Side-chain swaps in a nanobody against an archaeal thiamine-binding domain protein

The target was an archaeal thiamine-binding protein domain-containing protein: MIIAELKIVPLGVSGTSLSSYVSKAVKEIKNSGVEYQVHATGTVIEAPSVEKVLKVTRKAHKAVLEAGAPRAITTLTFDERTDKEEKMSDRVKKSPSKIVKIHL

The starting nanobody, numbered sequentially along its chain, was: QVQLAESGGGLVQPGGSLRLSCSASGGISRFSLMGWYRQAPGKQRELVASIITKDGVRTNYADSVKGRFTISRDNVEKRVYLEMNNLKPEDTAVYYCNADDDYDDYWGQGTQVTVSS

Structure prediction before any mutation:
């Protein structure tokens, strides 16, 4: 299993419509079947592989553009551990400072 | 080629139960994630439930089915099941099995579930 943090920032849109673009991205993550948790700074995803994270990320990024945003910046951070198995809740509880990301 | 076969659909009264089954040619061990999706007429296909195939423990459910539906796999990794309890008319749809090997998605032909008095 791999834990990743996904952040998508729609650009060139009104501030009052930002949440509608972000919700389209979250809908794609939800519909992918992976476990996820939405935070103020991004969405944490638990997936079986890096490849699955990338597939989900592509769909979420495209959803923002297809909804009408003229530009999107997407940041993806992987947290993969091979010496033991961890769950998303374990990472969030043990290292809460690791969840805070700077928006671009 | 991967072949997915769904079974167990049918007509049931409100409050009734059905158990869907999905089998994969060659078994399910090559897939990392399997799930059930449904599509009602005129609507988009939506996730109902998913399971991490290798551990058989990590699951996700649509909010509309939590507490009523249970996804599981068999002990020899050949099938994935969806137990549907307390069925409602809004659960009426074609139910599709999906299998994901992280590169490609594979879909079954679908099985009709109709909840009607």
């Amino acid at each position: 299993m791999i834990i990743a943090e996904l952040k998508i920032v729609p650009l060139g849109v009104s501030g009052t419509s930002l949440s509608s673009y972000v919700s389209k991205a979250v809908k794609e993550i939800k519909n992918s079947g992976v476990e996820y948790q939405v935070h103020a700074t991004g969405t944490v995803i638990e997936a079986p592989s890096v490849e699955k994270v990338l597939k989900v990320t592509r769909k979420a990024h495209k959803a923002v553009l297809e909804a009408g945003a003229p530009r999107a910046i997407t940041t993806l951070t992987f947290d993969e551990r091979t010496d033991k198995e961890e769950k998303m809740s374990d990472r969030v509880k043990k290292s809460p400072s690791k969840i805070v990301k700077i928006h671009l | 080629q991967v072949q997915l076969a769904e079974s167990g659909g049918g007509l049931v009264q409100p409050g009734g139960s059905l158990r869907l089954s999905c089998s994969a040619s060659g078994g399910i061990s090559r897939f990392s994630l399997m799930g059930w999706y449904r599509q009602a007429p005129g609507k988009q296909r939506e996730l109902v439930a998913s399971i991490i195939t290798k551990d058989g423990v990590r699951t996700n459910y649509a909010d509309s089915v939590k507490g009523r539906f249970t996804i599981s796999r068999d002990n020899v990794e050949k099938r994935v099941y969806l137990e549907m309890n307390n069925l409602k008319p809004e659960d009426t749809a074609v139910y599709y099995c999906n299998a994901d090997d992280d590169y490609d998605d594979y879909w079954g032909q679908g099985t009709q579930v109709t909840v009607s008095s």

All structures and outcomes here were computed predictions, not measurements.

1. With S32I+L33Y+R58S+D102W, the nanobody was predicted to bind far more weakly, and the starting sequence remained the working design. Binder R58 had formed salt bridges with target E46 and E85, and binder D102 had hydrogen-bonded to target S49. The variant could not be placed reliably. Lost charge pairing and added bulk were both plausible causes, but no swap could be singled out.

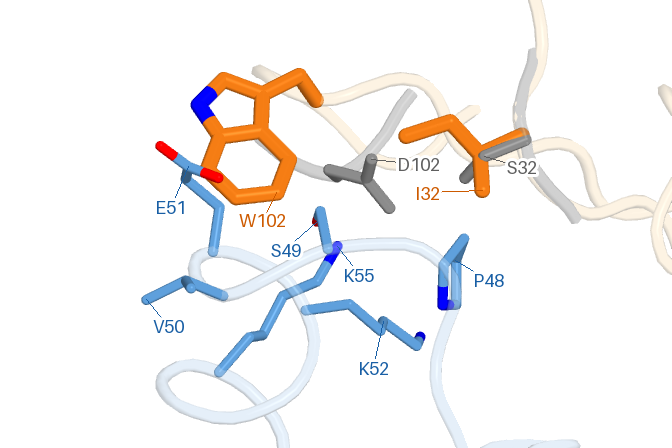
D102W and S32I are overlaid on the earlier pose near target P48, S49 and K52, with old side chains gray, new ones orange and target residues blue. Each close-up shows one of several predicted models, with close polar atoms joined by dashes; the text goes by what most predictions agree on, which may be fewer bonds.

2. L33K+D102E+D104A+D105S underperformed badly in silico and was dropped. Binder D105, in CDR3, had paired with target K55 and K59. No dependable complex emerged, but removing two acids and adding a lysine may have made the binder a poor match for this lysine-rich patch.

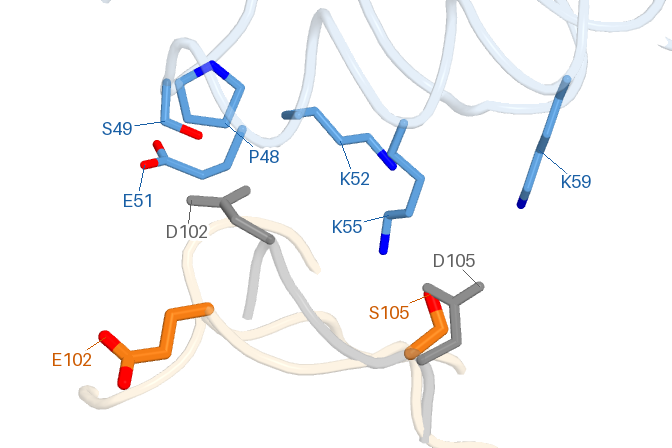
D102E and D105S are laid onto the earlier pose beside target S49, K52, K55 and K59.

3. S50N+D55N+D102S+D105E was predicted to bind more tightly and became the working design. The pose shifted, and the longer binder E105 bridged target K52 and K55 instead of K55 and K59. Binder position 102 lost its hydrogen bond to target S49, while binder N50 kept the one to the backbone of target G33. Framework Y37 and R45 gained hydrogen bonds to target S32 and N31, respectively. Better charge pairing and framework seating may both have contributed, though the credit belonged to the swaps as a group.

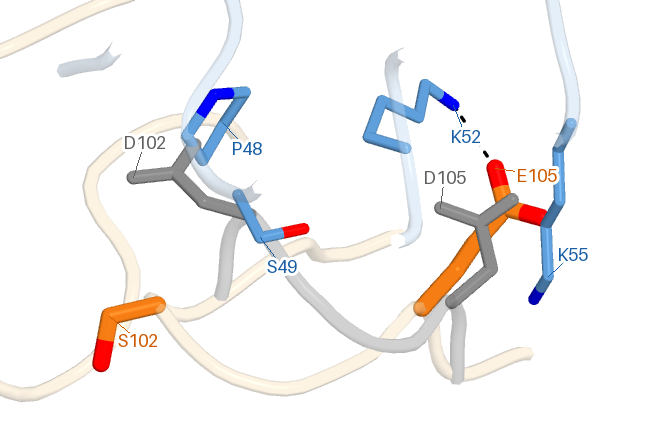
D102S and D105E appear near target P48, S49, K52 and K55, with the old binder laid onto the new pose.

4. S32W+N55L+D101K+S102W was expected to hurt severely and was discarded. Binder S32, D101 and S102 had only grazed the area around target P48, and binder N55 had no steady partner. Two tryptophans might have crowded the target loop, or the charge reversal might have disturbed CDR3, but there was no trustworthy pose to check.

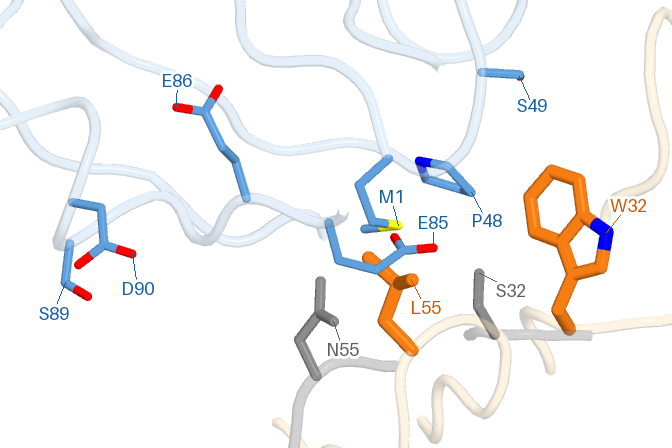
N55L and S32W are shown with target M1, P48, S49 and E85.

5. The single swap D100Y gave much weaker predicted binding and was not kept. In CDR3, the tyrosine still lay against target P48 and K52, but a hydrogen bond replaced the salt bridge to K52. Binder D104 and E105 each lost a salt bridge too, and framework R45 lost its bond to target N31. The large ring may have unsettled the surrounding contacts.

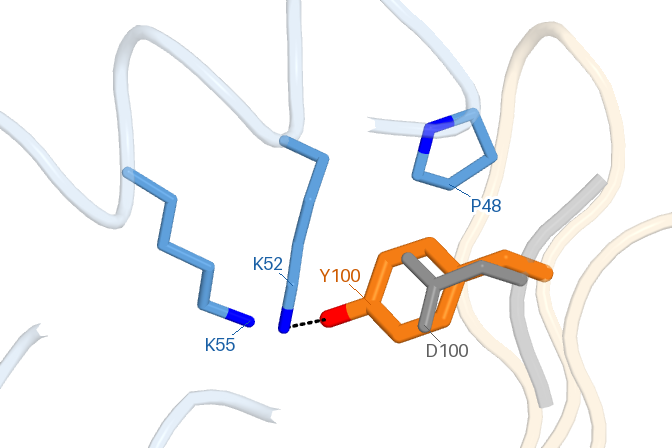
D100Y is shown beside target P48, K52 and K55.

6. Y103H left predicted binding about the same, and the working design kept its tyrosine. Either ring merely brushed target S49 and E51, suggesting that this CDR3 side chain contributed little directly. Elsewhere, binder K54 gained a salt bridge to target E85, while binder D104 lost one to target K55.

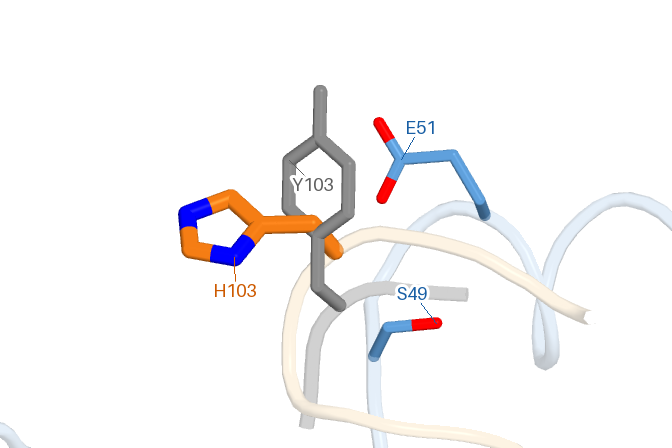
Y103H is shown near target S49 and E51.

7. N50S+T53S+S102D+E105D underperformed the working design in silico and was set aside. Three swaps restored starting residues, and the pose moved. Binder D105 paired with target K55 and K59, giving up K52. Binder D102 regained its hydrogen bond to target S49 but sat close to the like charge of target E51. That repulsion may have mattered, as may the loss of the two framework hydrogen bonds gained in design 3.

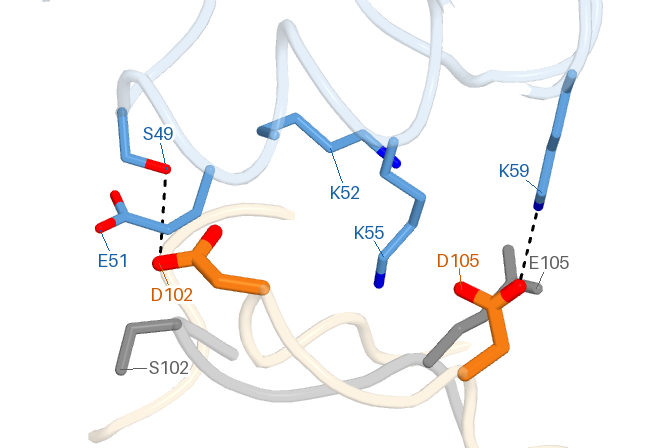
S102D and E105D appear near target S49, E51, K52, K55 and K59, with the old binder laid onto the new pose.

8. L33I+N50S+S102D+D104N was predicted to bind more weakly and was not adopted. Binder residue 33, in CDR1, moved from target P48 to G33, and binder position 104 lost its salt bridge to target K55. The same two framework hydrogen bonds disappeared even though binder E105 remained, suggesting that the glutamate alone could not secure them.

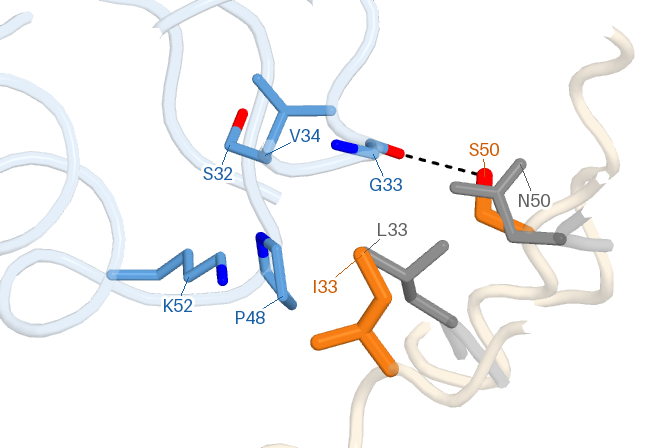
L33I and N50S are shown with target S32, G33, V34 and P48.

9. A large drop in predicted binding followed S32G+I52T+N55M+D100V, so the working design stood. Binder V100 still touched target P48 and K52 but offered the lysine no polar partner. In CDR2, the smaller T52 lost isoleucine's contact with target E35, while binder M55 gained one with target E85. The losses, or a looser CDR1 with glycine, may have outweighed that gain.

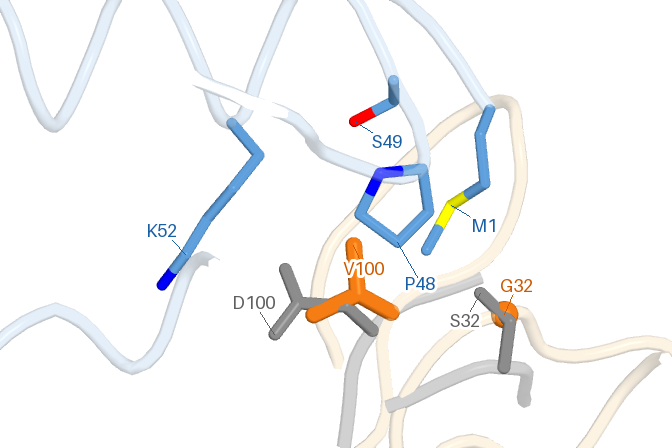
D100V and S32G are shown with target M1, P48, S49 and K52.

10. L33H+I52L+N55K+Y103F fared far worse in silico and was rejected. Binder L33 had rested on target P48, and binder I52 on target E35. Changing polarity at one site and branching at the other could have spoiled those fits, but the new pose was too uncertain to tell.

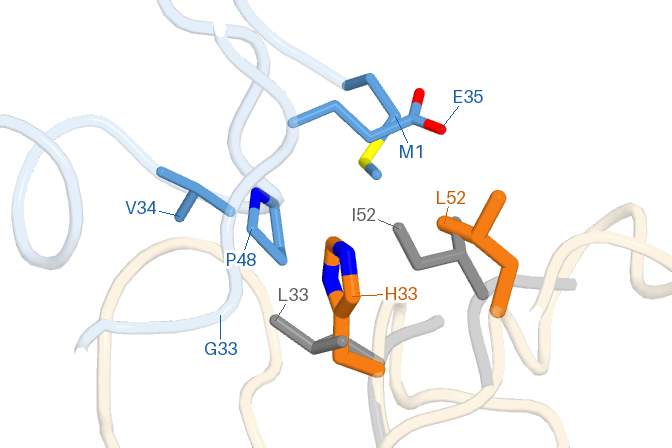
L33H and I52L are overlaid on the earlier pose near target G33, E35 and P48.

11. D100N was expected to help, and it entered the working design. The asparagine stayed against target P48 and K52 without the salt bridge, and binder E105 now lay against that lysine as well as pairing with its charge. Position 100 apparently needed no charge, which pointed to size or shape as the trouble with the earlier tyrosine.

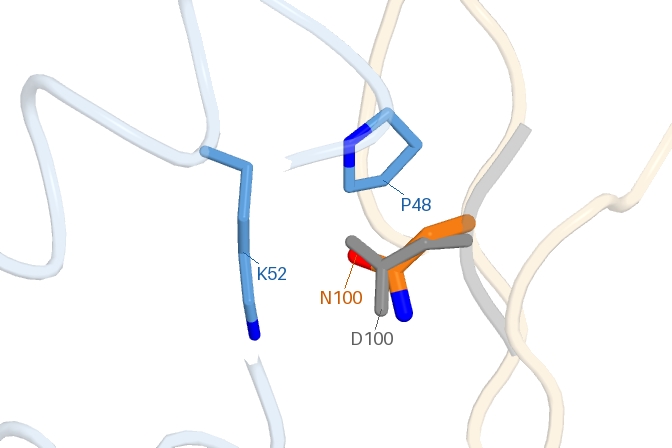
D100N is shown beside target P48 and K52.

12. L33M outperformed the working design in silico and was carried forward. Like leucine, the methionine rested on target P48, and its flexible, unbranched chain may have fitted the proline ring better. A salt bridge also appeared between framework D63 and target K30, so the benefit could have been partly indirect.

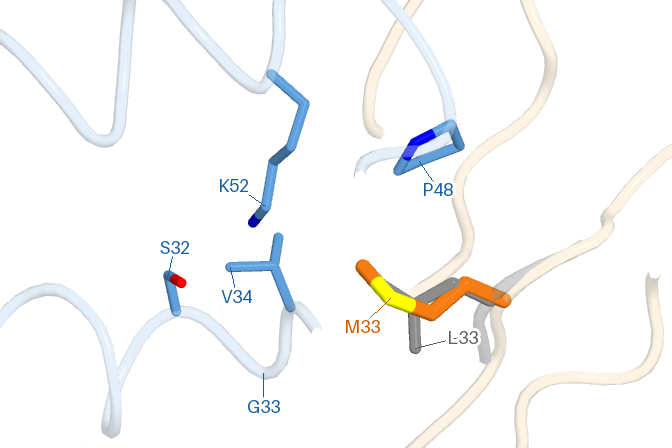
L33M is shown with target G33, V34, P48 and K52.

13. D101Y was predicted to bind far more weakly and was left behind. The aspartate had only skimmed target P48 and S49, and the tyrosine found no steady partner, so direct contacts did not explain the result. Binder N55, D104 and E105 each lost a contact, perhaps because an altered CDR3 shape changed how the nanobody sat.

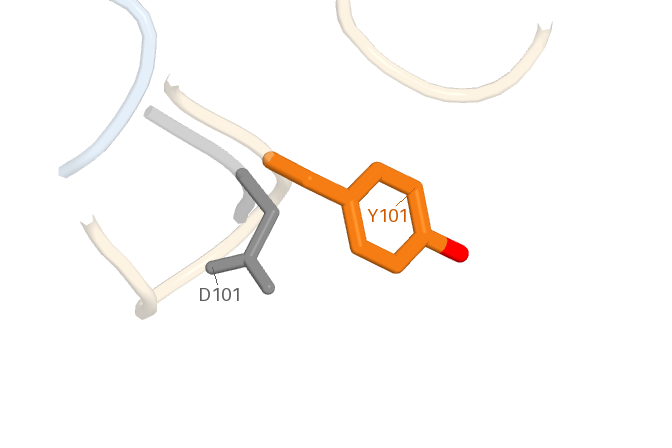
D101Y is shown with no target residue near enough to draw.

14. D104S made no appreciable difference to predicted binding, and the aspartate stayed. It had bridged target K55 while lying near the negative charge of target E51, whereas serine hydrogen-bonded to E51. Giving up an attraction along with a repulsion may have been a roughly even trade.

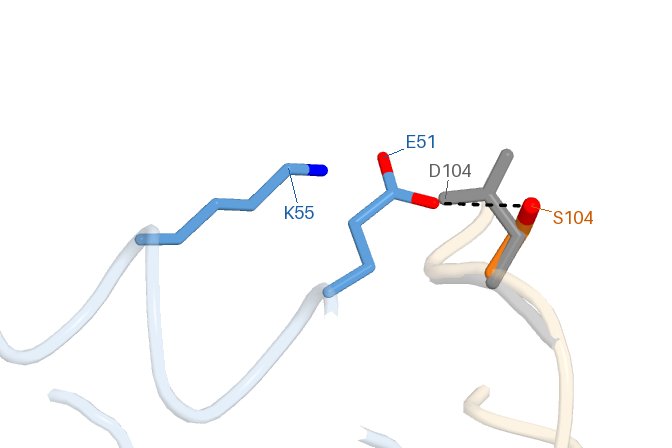
D104S is shown with target E51 and K55.

15. E105M was expected to hurt greatly and was discarded. The glutamate had lain along target K52 and formed salt bridges with both K52 and K55. Methionine offered similar reach without charge, and no reliable pose remained. Nonpolar contact alone seemed insufficient at this pair of helical lysines.

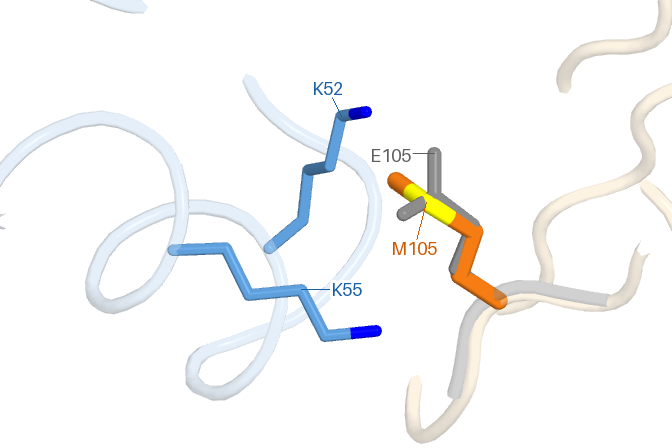
E105M is laid onto the earlier pose beside target K52 and K55.

16. K54V+N55Q+S102A+E105M also fell far below the working design in silico and was dropped. Binder K54 and N55 had both touched target E85, with K54 forming a salt bridge. The variant had no convincing placement, but E105M alone had already done that, so the cost of the other swaps was unknown.

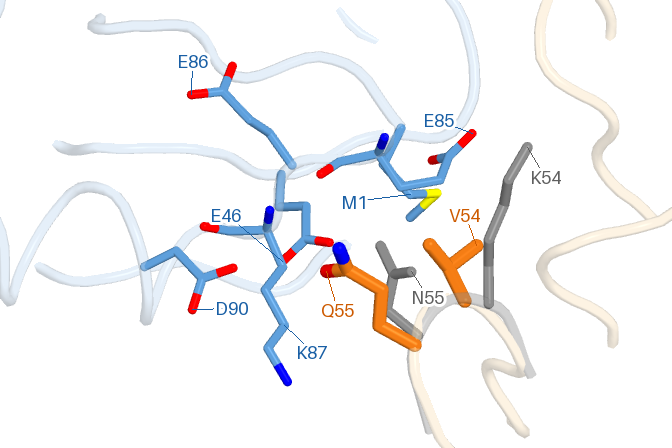
N55Q and K54V are overlaid on the earlier pose near target M1, E46 and E85.

17. With E105Q, the nanobody was predicted to bind much more weakly, and the glutamate was retained. Glutamine hydrogen-bonded to target K52, but both salt bridges were gone. Because the two side chains were nearly the same shape, this was the clearest sign that binder position 105 depended on negative charge.

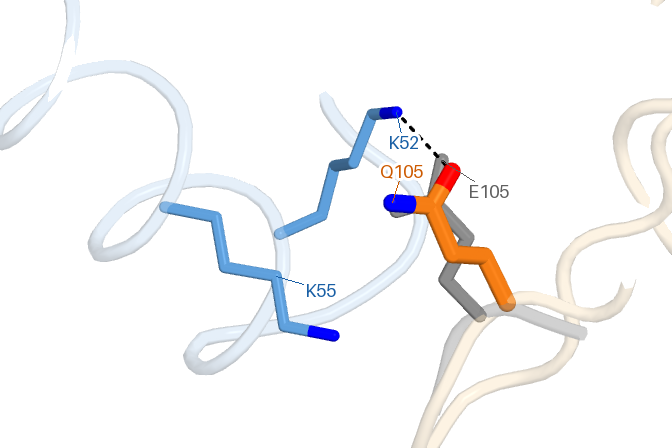
E105Q is shown beside target K52 and K55.

The best overall was design 12, which carried L33M+S50N+D55N+D100N+D102S+D105E and was predicted, in a confidently modelled complex, to bind far more tightly than the start: QVQLAESGGGLVQPGGSLRLSCSASGGISRFSMMGWYRQAPGKQRELVANIITKNGVRTNYADSVKGRFTISRDNVEKRVYLEMNNLKPEDTAVYYCNANDSYDEYWGQGTQVTVSS

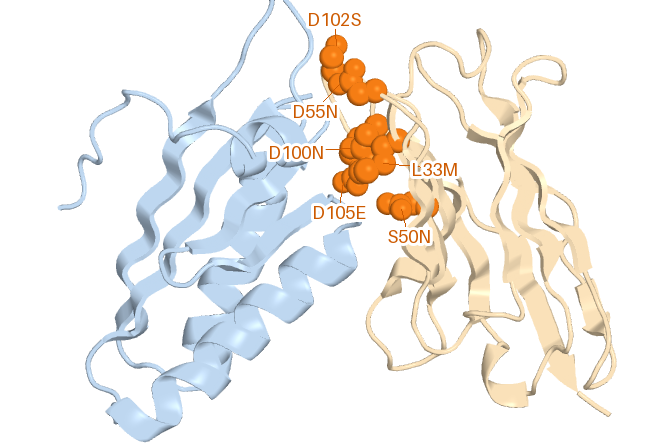
The final complex shows the target in pale blue and the binder in pale orange, with side chains changed from the start as orange spheres.

Against this target, the predictions favored a glutamate at binder position 105 to reach target K52 and K55. Around target P48, they preferred a compact, neutral asparagine at binder position 100 and a flexible, nonpolar methionine at 33.

The favored interface also included contacts never tested by a single swap. Binder Y37, R45, L47 and N50 hydrogen-bonded along target N31 to G33, and binder I52 rested on target E35. Binder K54, R58 and D63 supplied opposite charges to target E85, E46 and K30, respectively.

The predictions tolerated histidine at binder position 103 and serine at 104, but argued against tyrosine at 100 or 101, an uncharged residue at 105 and, less certainly, an acid at 102 near target E51. Replacing an acid with its amide was expected to help at 100 and hurt badly at 105, so each salt bridge had to be judged in its own setting.